# A nanobody on the helical face of pyruvate carboxylase subunit B

The surface covered by this binder was mostly helical, with exposed hydrophobic side chains lying among charged and polar ones. It belonged to pyruvate carboxylase subunit B from Archaeoglobales, and the chain used may represent only one domain of that protein.

Target sequence: MPLKDELIDKLGRMFDELVDKNITYERIQWEVDNFVYPYIGSYLAEGKLSKEEGKEIFQFCEMKLKEIKERLKG

Starting nanobody (VHH): QVQLVESGGGLVQPGGSLRLSCVDSRSIFSESDLNWYRQAPGKERELVAALSFFGFSFYADSVKGRFTISRDNAKNTVYLQMRDLKPEDTAVYYCNLLTLGSSEYSPWGQGTQVTVSS

In silico complex, binder last:
Amino acid sequence: MPLKDELIDKLGRMFDELVDKNITYERIQWEVDNFVYPYIGSYLAEGKLSKEEGKEIFQFCEMKLKEIKERLKG
Amino acid sequence: QVQLVESGGGLVQPGGSLRLSCVDSRSIFSESDLNWYRQAPGKERELVAALSFFGFSFYADSVKGRFTISRDNAKNTVYLQMRDLKPEDTAVYYCNLLTLGSSEYSPWGQGTQVTVSS
Repeated sequence: MPLKDELIDKLGRMFDELVDKNITYERIQWEVDNFVYPYIGSYLAEGKLSKEEGKEIFQFCEMKLKEIKERLKG
Repeated sequence: QVQLVESGGGLVQPGGSLRLSCVDSRSIFSESDLNWYRQAPGKERELVAALSFFGFSFYADSVKGRFTISRDNAKNTVYLQMRDLKPEDTAVYYCNLLTLGSSEYSPWGQGTQVTVSS
């Protein structure tokens, strides 16, 4: 399984766990900004992910954050 | 009440190694982001390494490749393995945590002194 797909799968489980634990949108966004994005950035800098793969992971995270934000409006 | 206790510091020569530990039996380490900071005299406290509750790690550029953060949830302990130590690593090292569902970091402990000197 490509590293990009492994990371997306791991991140999906992370988001599910945070939602299941009723963690606020603001804290979930904080986790993404302070851990996920720097971690992905490190892999990009080391050449372990292509620019395109990094973009896919960032887009996945943005989609999940948007979904979670909308869920909490309801 | 969370009270983290840092240990493992000491005096080492450049190129040496130390492993710092931080423990508190009352903490829920498995549900917390764990951090190591350091503060040199006359400087602001700076983040050195962090380990998210979900296993993502981050390192300051100055220590990347030389320091490794890890956790042992069964022992409620976070470690900082330091290798290839340099004089600029001299500082008091502190740990803290941020539990999921909390907006406040744990209080600072007394820290552990690391001194790198020839």

Residues were numbered sequentially along each chain, without an antibody numbering scheme. All structures were computed models, and all binding outcomes were predictions drawn from them rather than measurements.

The nanobody engaged the target through all three of its complementarity-determining regions (CDRs). In CDR1, binder Glu31 and Asp33 formed salt bridges with target Lys21 and Arg27, respectively. CDR2 lay across a stretch that included target Met14, Leu18 and Phe35, while CDR3 approached target Arg27 and Trp30. The target also had a glutamate at position 31, distinct from the binder's.

A script chose the swaps. Each candidate carried one swap and was compared with the incumbent, the best design up to that point.

## The rim near target Trp30

The first candidate, p.Tyr105Phe, removed the hydroxyl from a CDR3 tyrosine that only grazed target Trp30. Its predicted interface came out worse than that of the starting design, which remained the incumbent. The phenylalanine did pack against Trp30, so closer contact alone was not enough. The hydroxyl may have suited a partly exposed position, although the contacts did not establish this.

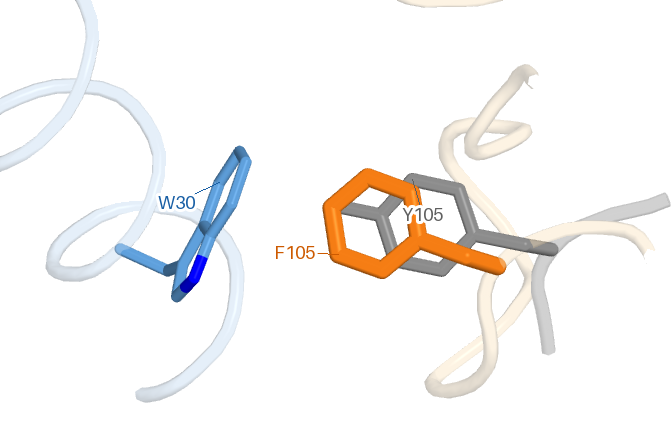
The swap p.Tyr105Phe is shown beside target Trp30, with the old side chain in gray, the new one in orange and the target residue in blue. Here and below, any dashes link polar atoms that lie close in one sampled model; the text follows the consensus of the predictions, so the two can differ.

## CDR2 over target Phe35 and Leu18

In p.Leu51Met, a flexible methionine replaced a CDR2 leucine that had only marginal contact with target Phe35. Once it was introduced, the predicted interaction weakened, and the swap was dropped. Methionine reached Phe35 no better, so the contacts offered no explanation. Perhaps the branched leucine supported the nanobody's own structure better.

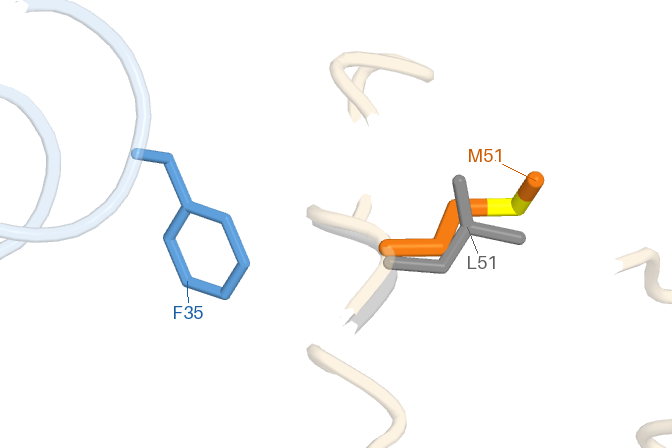
Binder position 51 is shown with p.Leu51Met and target Phe35.

Next door, binder Ala50 packed directly against target Phe35, and p.Ala50Phe exchanged its methyl group for a large aromatic side chain. Checked in silico, this looked like a severe downgrade and was discarded. The candidate could not be placed on the target with confidence. Most likely, a spot that alanine already filled had no room for a ring.

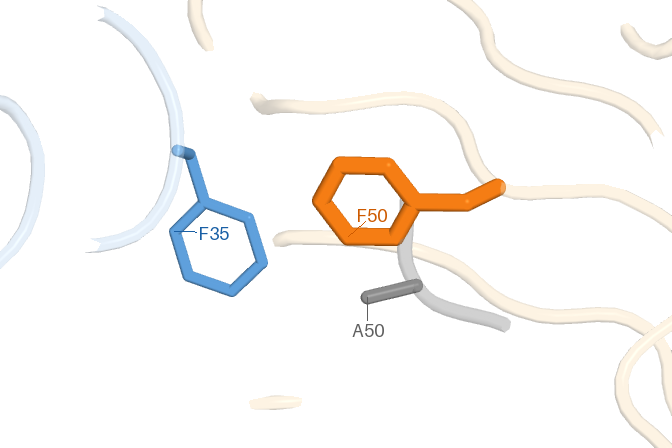
The swap p.Ala50Phe is drawn with target Phe35.

The reverse exchange, p.Phe53Ala, removed a CDR2 ring that rested on target Leu18 and Glu31. Applied to the incumbent, it was predicted to favor binding, and this candidate took over. Alanine made no lasting contact with the target, but its neighbors adjusted. Binder Phe54 gave up packing on target Lys10 and Arg13, while gaining a backbone hydrogen bond to Lys10 and packing on Leu18. Binder Phe56 picked up target Phe35. The ring at position 53 had probably kept the loop from settling into a better fit.

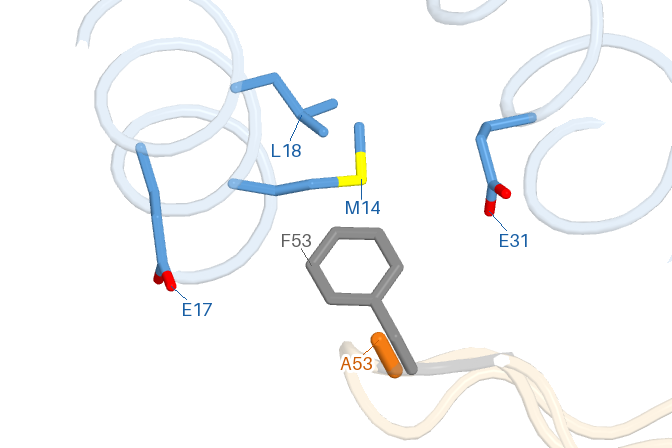
The swap p.Phe53Ala is shown among target Met14, Glu17, Leu18 and Glu31.

## CDR3 along target Arg27

Binder Gly101 brushed target Ile23 and Arg27, and p.Gly101Leu gave it a hydrophobic side chain. The predicted interface was about equal to the incumbent's, so glycine stayed. The leucine packed on Ile23, binder Leu100 reached target Glu31, and binder Ser103 formed a hydrogen bond to Arg27. However, binder Ser102 lost its backbone hydrogen bond to that arginine, and the gains and the loss may have cancelled.

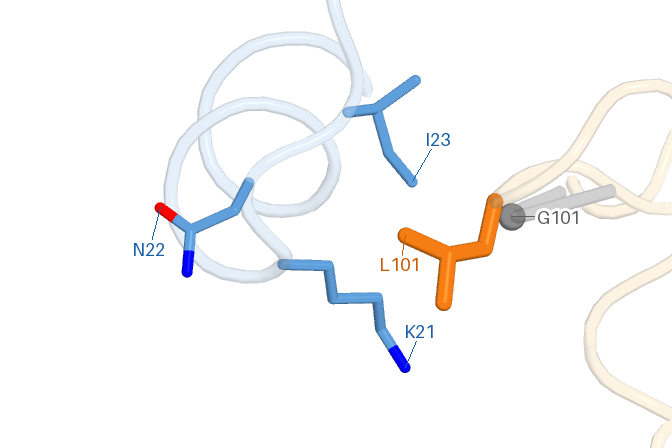
The swap p.Gly101Leu is drawn near target Lys21, Asn22 and Ile23.

The candidate p.Thr99Pro placed a rigid ring at a CDR3 position whose backbone formed a hydrogen bond with target Arg27. With proline in place, the predicted interaction persisted essentially unaltered, and the incumbent held. The bond survived, as expected if it used the carbonyl oxygen, since proline has no amide hydrogen to donate. Binder Phe56 lost its contact with target Phe35 at no evident net cost.

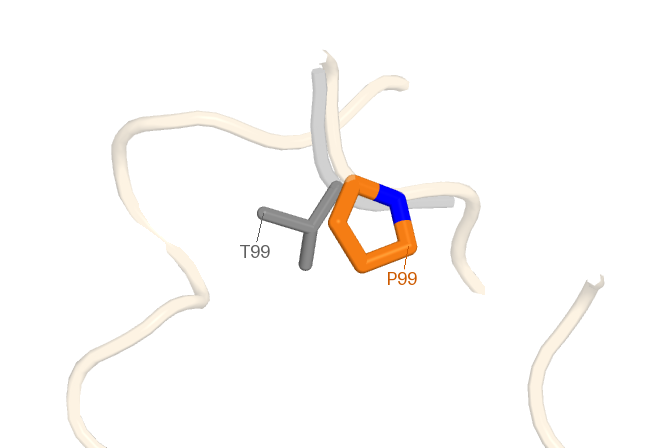
The swap p.Thr99Pro is shown with no target residue close enough to be drawn.

## The edges near target Lys10, Arg27 and Trp30

In CDR2, p.Gly55Asp added a negative charge where glycine had just skimmed target Lys10. In silico it looked like an upgrade, and it joined Ala53 in the incumbent. The aspartate also made only glancing contact with Lys10, with no salt bridge, so the contacts did not account for the gain. Longer-range attraction to the lysine or a steadier loop turn were plausible reasons.

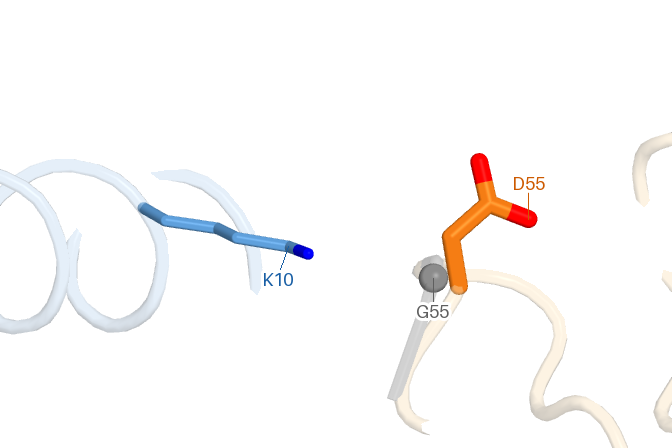
The swap p.Gly55Asp is drawn with target Lys10.

The swap p.Thr99Pro was then tried on the design carrying Asp55, where binder Thr99 still bonded to target Arg27 through its backbone. Applied to this incumbent, it was predicted to be neutral for binding and was not kept. The hydrogen bond again remained, suggesting that the threonine side chain contributed little.

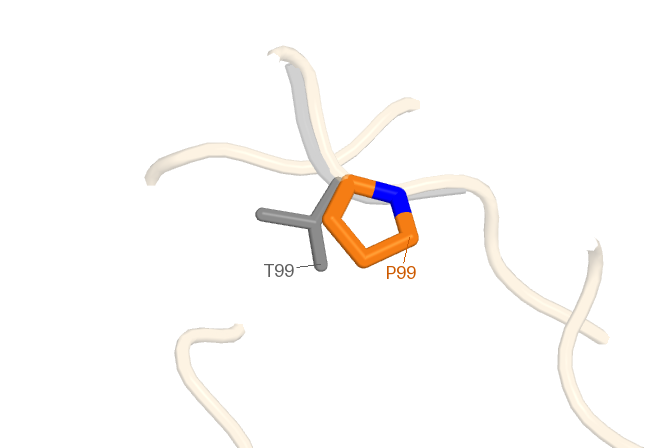
The swap p.Thr99Pro is shown in the Asp55 design, with no target residue near enough to appear.

With p.Tyr105Val, a small branched side chain replaced the binder tyrosine at the fringe of target Trp30. The modelled interface was poorer than the incumbent's, and tyrosine was retained. Valine had no consistent contact with the target. Since phenylalanine had made more contact and also fared worse, the position may have preferred tyrosine's combination of ring and polar tip.

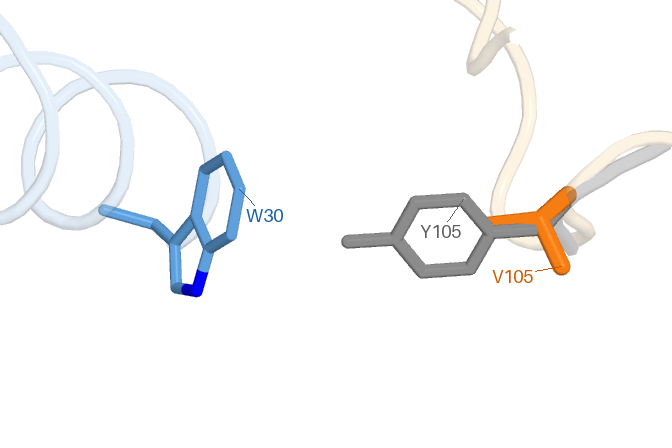
The swap p.Tyr105Val is drawn beside target Trp30.

## The patch around target Asn34 and Phe35

Binder Phe58, in CDR2, had no stable contact with the target, and p.Phe58Lys replaced it with a long, positively charged side chain. Once lysine was introduced, the predicted interaction strengthened, and the swap was carried forward. Lys58 formed hydrogen bonds with both the backbone and the side chain of target Asn34, and it packed on Phe35. Binder Leu100 also gained packing on target Glu31. Lysine probably suited this spot because its hydrocarbon stem could lie against a ring while its amino group reached nearby oxygens.

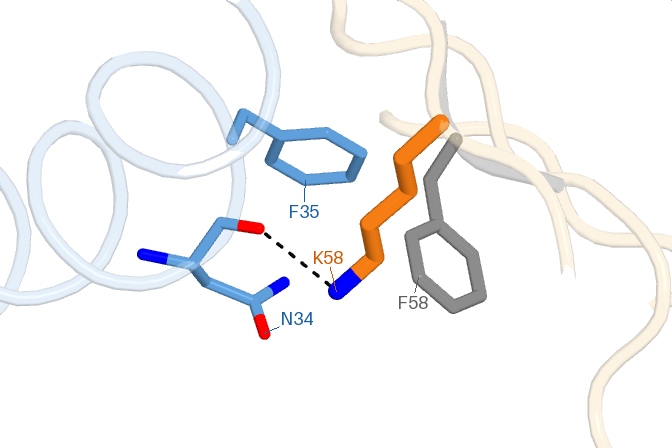
The swap p.Phe58Lys is shown with target Asn34 and Phe35.

The candidate p.Ser52Ala took the hydroxyl from a CDR2 serine that sat against target Phe35. Checked in silico, it looked like a downgrade, so serine stayed. Alanine still packed on Phe35, leaving the loss unexplained by contacts. The hydroxyl may have helped hold the loop in shape.

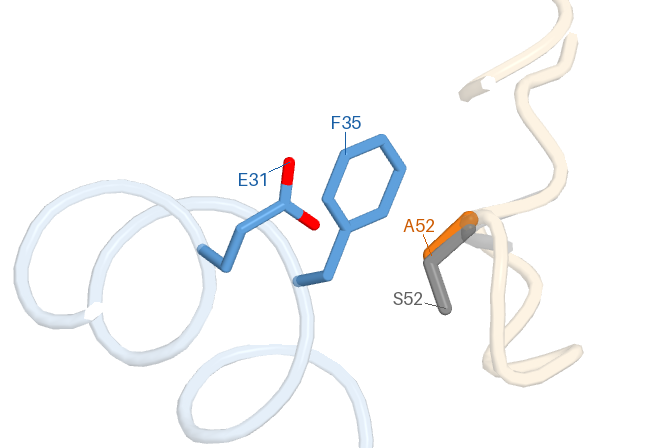
The swap p.Ser52Ala is drawn with target Glu31 and Phe35.

## The surface from target Met14 to Arg27

Binder Phe54 covered target Met14, Glu17 and Leu18 and made a backbone hydrogen bond to Lys10; p.Phe54Val shortened it. Applied to the incumbent, the swap was predicted to disfavor binding strongly and was rejected. Of those partners, valine kept only Met14, and a new backbone hydrogen bond from binder Leu98 to target Arg27 did not compensate. The broad ring was apparently needed to span this part of the helix.

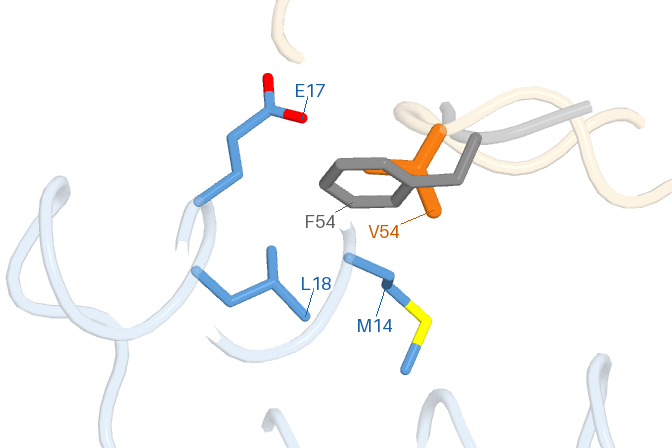
The swap p.Phe54Val is shown against target Met14, Glu17 and Leu18.

In CDR3, Leu100 packed on target Leu18 and Glu31, and its backbone bonded to Arg27; p.Leu100Tyr enlarged it. The predicted interface was worse than the incumbent's, and leucine was kept. Tyrosine preserved those contacts and added packing on target Ile23 and Arg27. Yet binder Lys58 lost its hydrogen bond to the Asn34 side chain, and binder Ser102 lost its bond to Arg27. The extra bulk may have shifted the binder enough to disturb both.

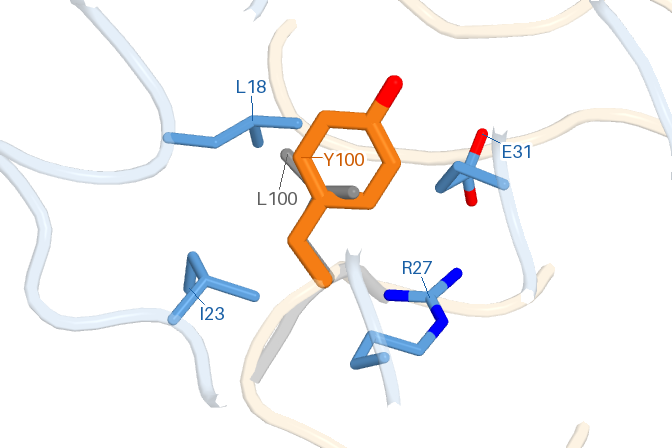
The swap p.Leu100Tyr is drawn among target Leu18, Ile23, Arg27 and Glu31.

The candidate p.Phe54Pro put proline in place of the binder ring spanning target Met14, Glu17 and Leu18. With this swap, the modelled interaction weakened, and the incumbent stood. Like valine, proline packed only on Met14. Binder Asp55 took over the backbone hydrogen bond to target Lys10 and binder Leu100 reached Ile23, but the salt bridge from binder Glu31 to target Lys21 disappeared. Lost coverage was again the likely cause, and the rescued hydrogen bond may explain why the penalty was milder than valine's.

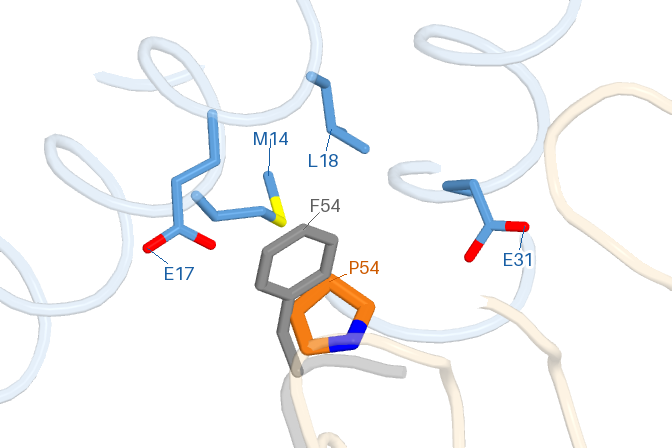
The swap p.Phe54Pro is shown with target Met14, Glu17, Leu18 and Glu31.

With p.Leu100Asp, a carboxylate replaced the binder leucine lying on target Leu18 and Glu31. In silico this looked like a major downgrade and was set aside. Aspartate formed a salt bridge with target Lys21, but it gave up the leucine's packing and backbone bond and sat near the like charge of target Glu31. Binder Glu31 lost its own bridge to Lys21, and binder Phe56 left target Phe35. In effect, one salt bridge had displaced another, probably at the price of repulsion and lost hydrophobic contact.

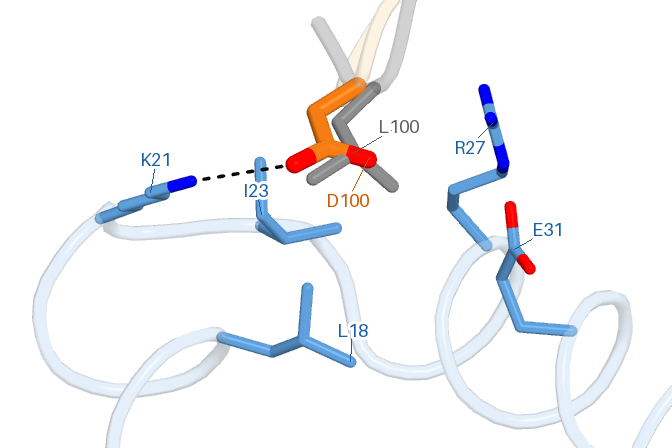
The swap p.Leu100Asp is drawn among target Leu18, Lys21, Ile23, Arg27 and Glu31.

The swap p.Thr99Ser removed a methyl group from the CDR3 threonine whose backbone met target Arg27. Applied to the incumbent, it was predicted to leave binding about the same, and threonine remained. Serine kept the hydrogen bond, as proline had, which fitted a role played mainly by the backbone.

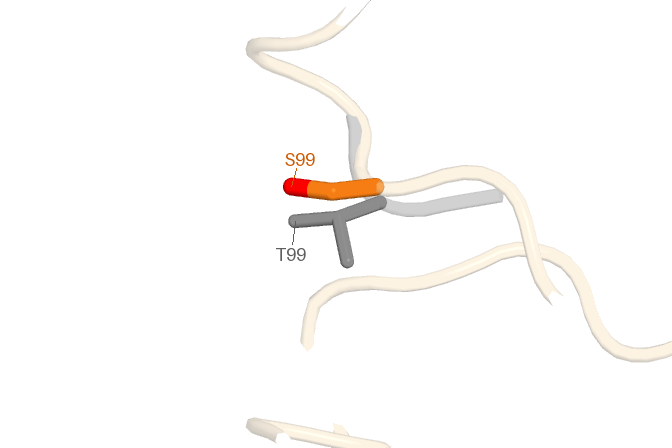
The swap p.Thr99Ser is shown with no target residue within drawing range.

## The whole interface

The best design carried p.Phe53Ala, p.Gly55Asp and p.Phe58Lys, all in CDR2. It was predicted to bind far better than the starting nanobody, and its interface was modelled with confidence.

Final sequence: QVQLVESGGGLVQPGGSLRLSCVDSRSIFSESDLNWYRQAPGKERELVAALSAFDFSKYADSVKGRFTISRDNAKNTVYLQMRDLKPEDTAVYYCNLLTLGSSEYSPWGQGTQVTVSS

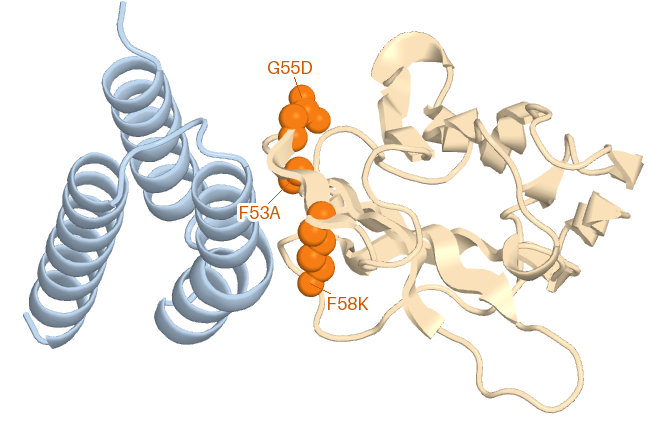
The final complex is shown with the target in pale blue, the binder in pale orange and the side chains that differ from the start as orange spheres.

The predictions favored a broad aromatic side chain at binder position 54, over target Met14, Glu17 and Leu18, and a medium hydrophobic one at position 100, against Leu18 and Glu31. Around target Phe35, they favored the small binder residues Ala50 and Ser52, with Lys58 reaching on to Asn34. They also preferred alanine at binder position 53, aspartate at 55, and the original Leu51 and Tyr105. Position 99 tolerated different side chains while its backbone bonded to target Arg27.

The final model also retained both CDR1 salt bridges, binder Phe56 against target Lys10, Leu11, Phe35, Val36 and Tyr39, and binder Leu98 against target Arg27 and Trp30, although none of these binder positions was varied. The changes to avoid, according to the predictions, were a bulky ring at position 50 or 53, a shorter side chain at 54, and either extra bulk or a negative charge at 100.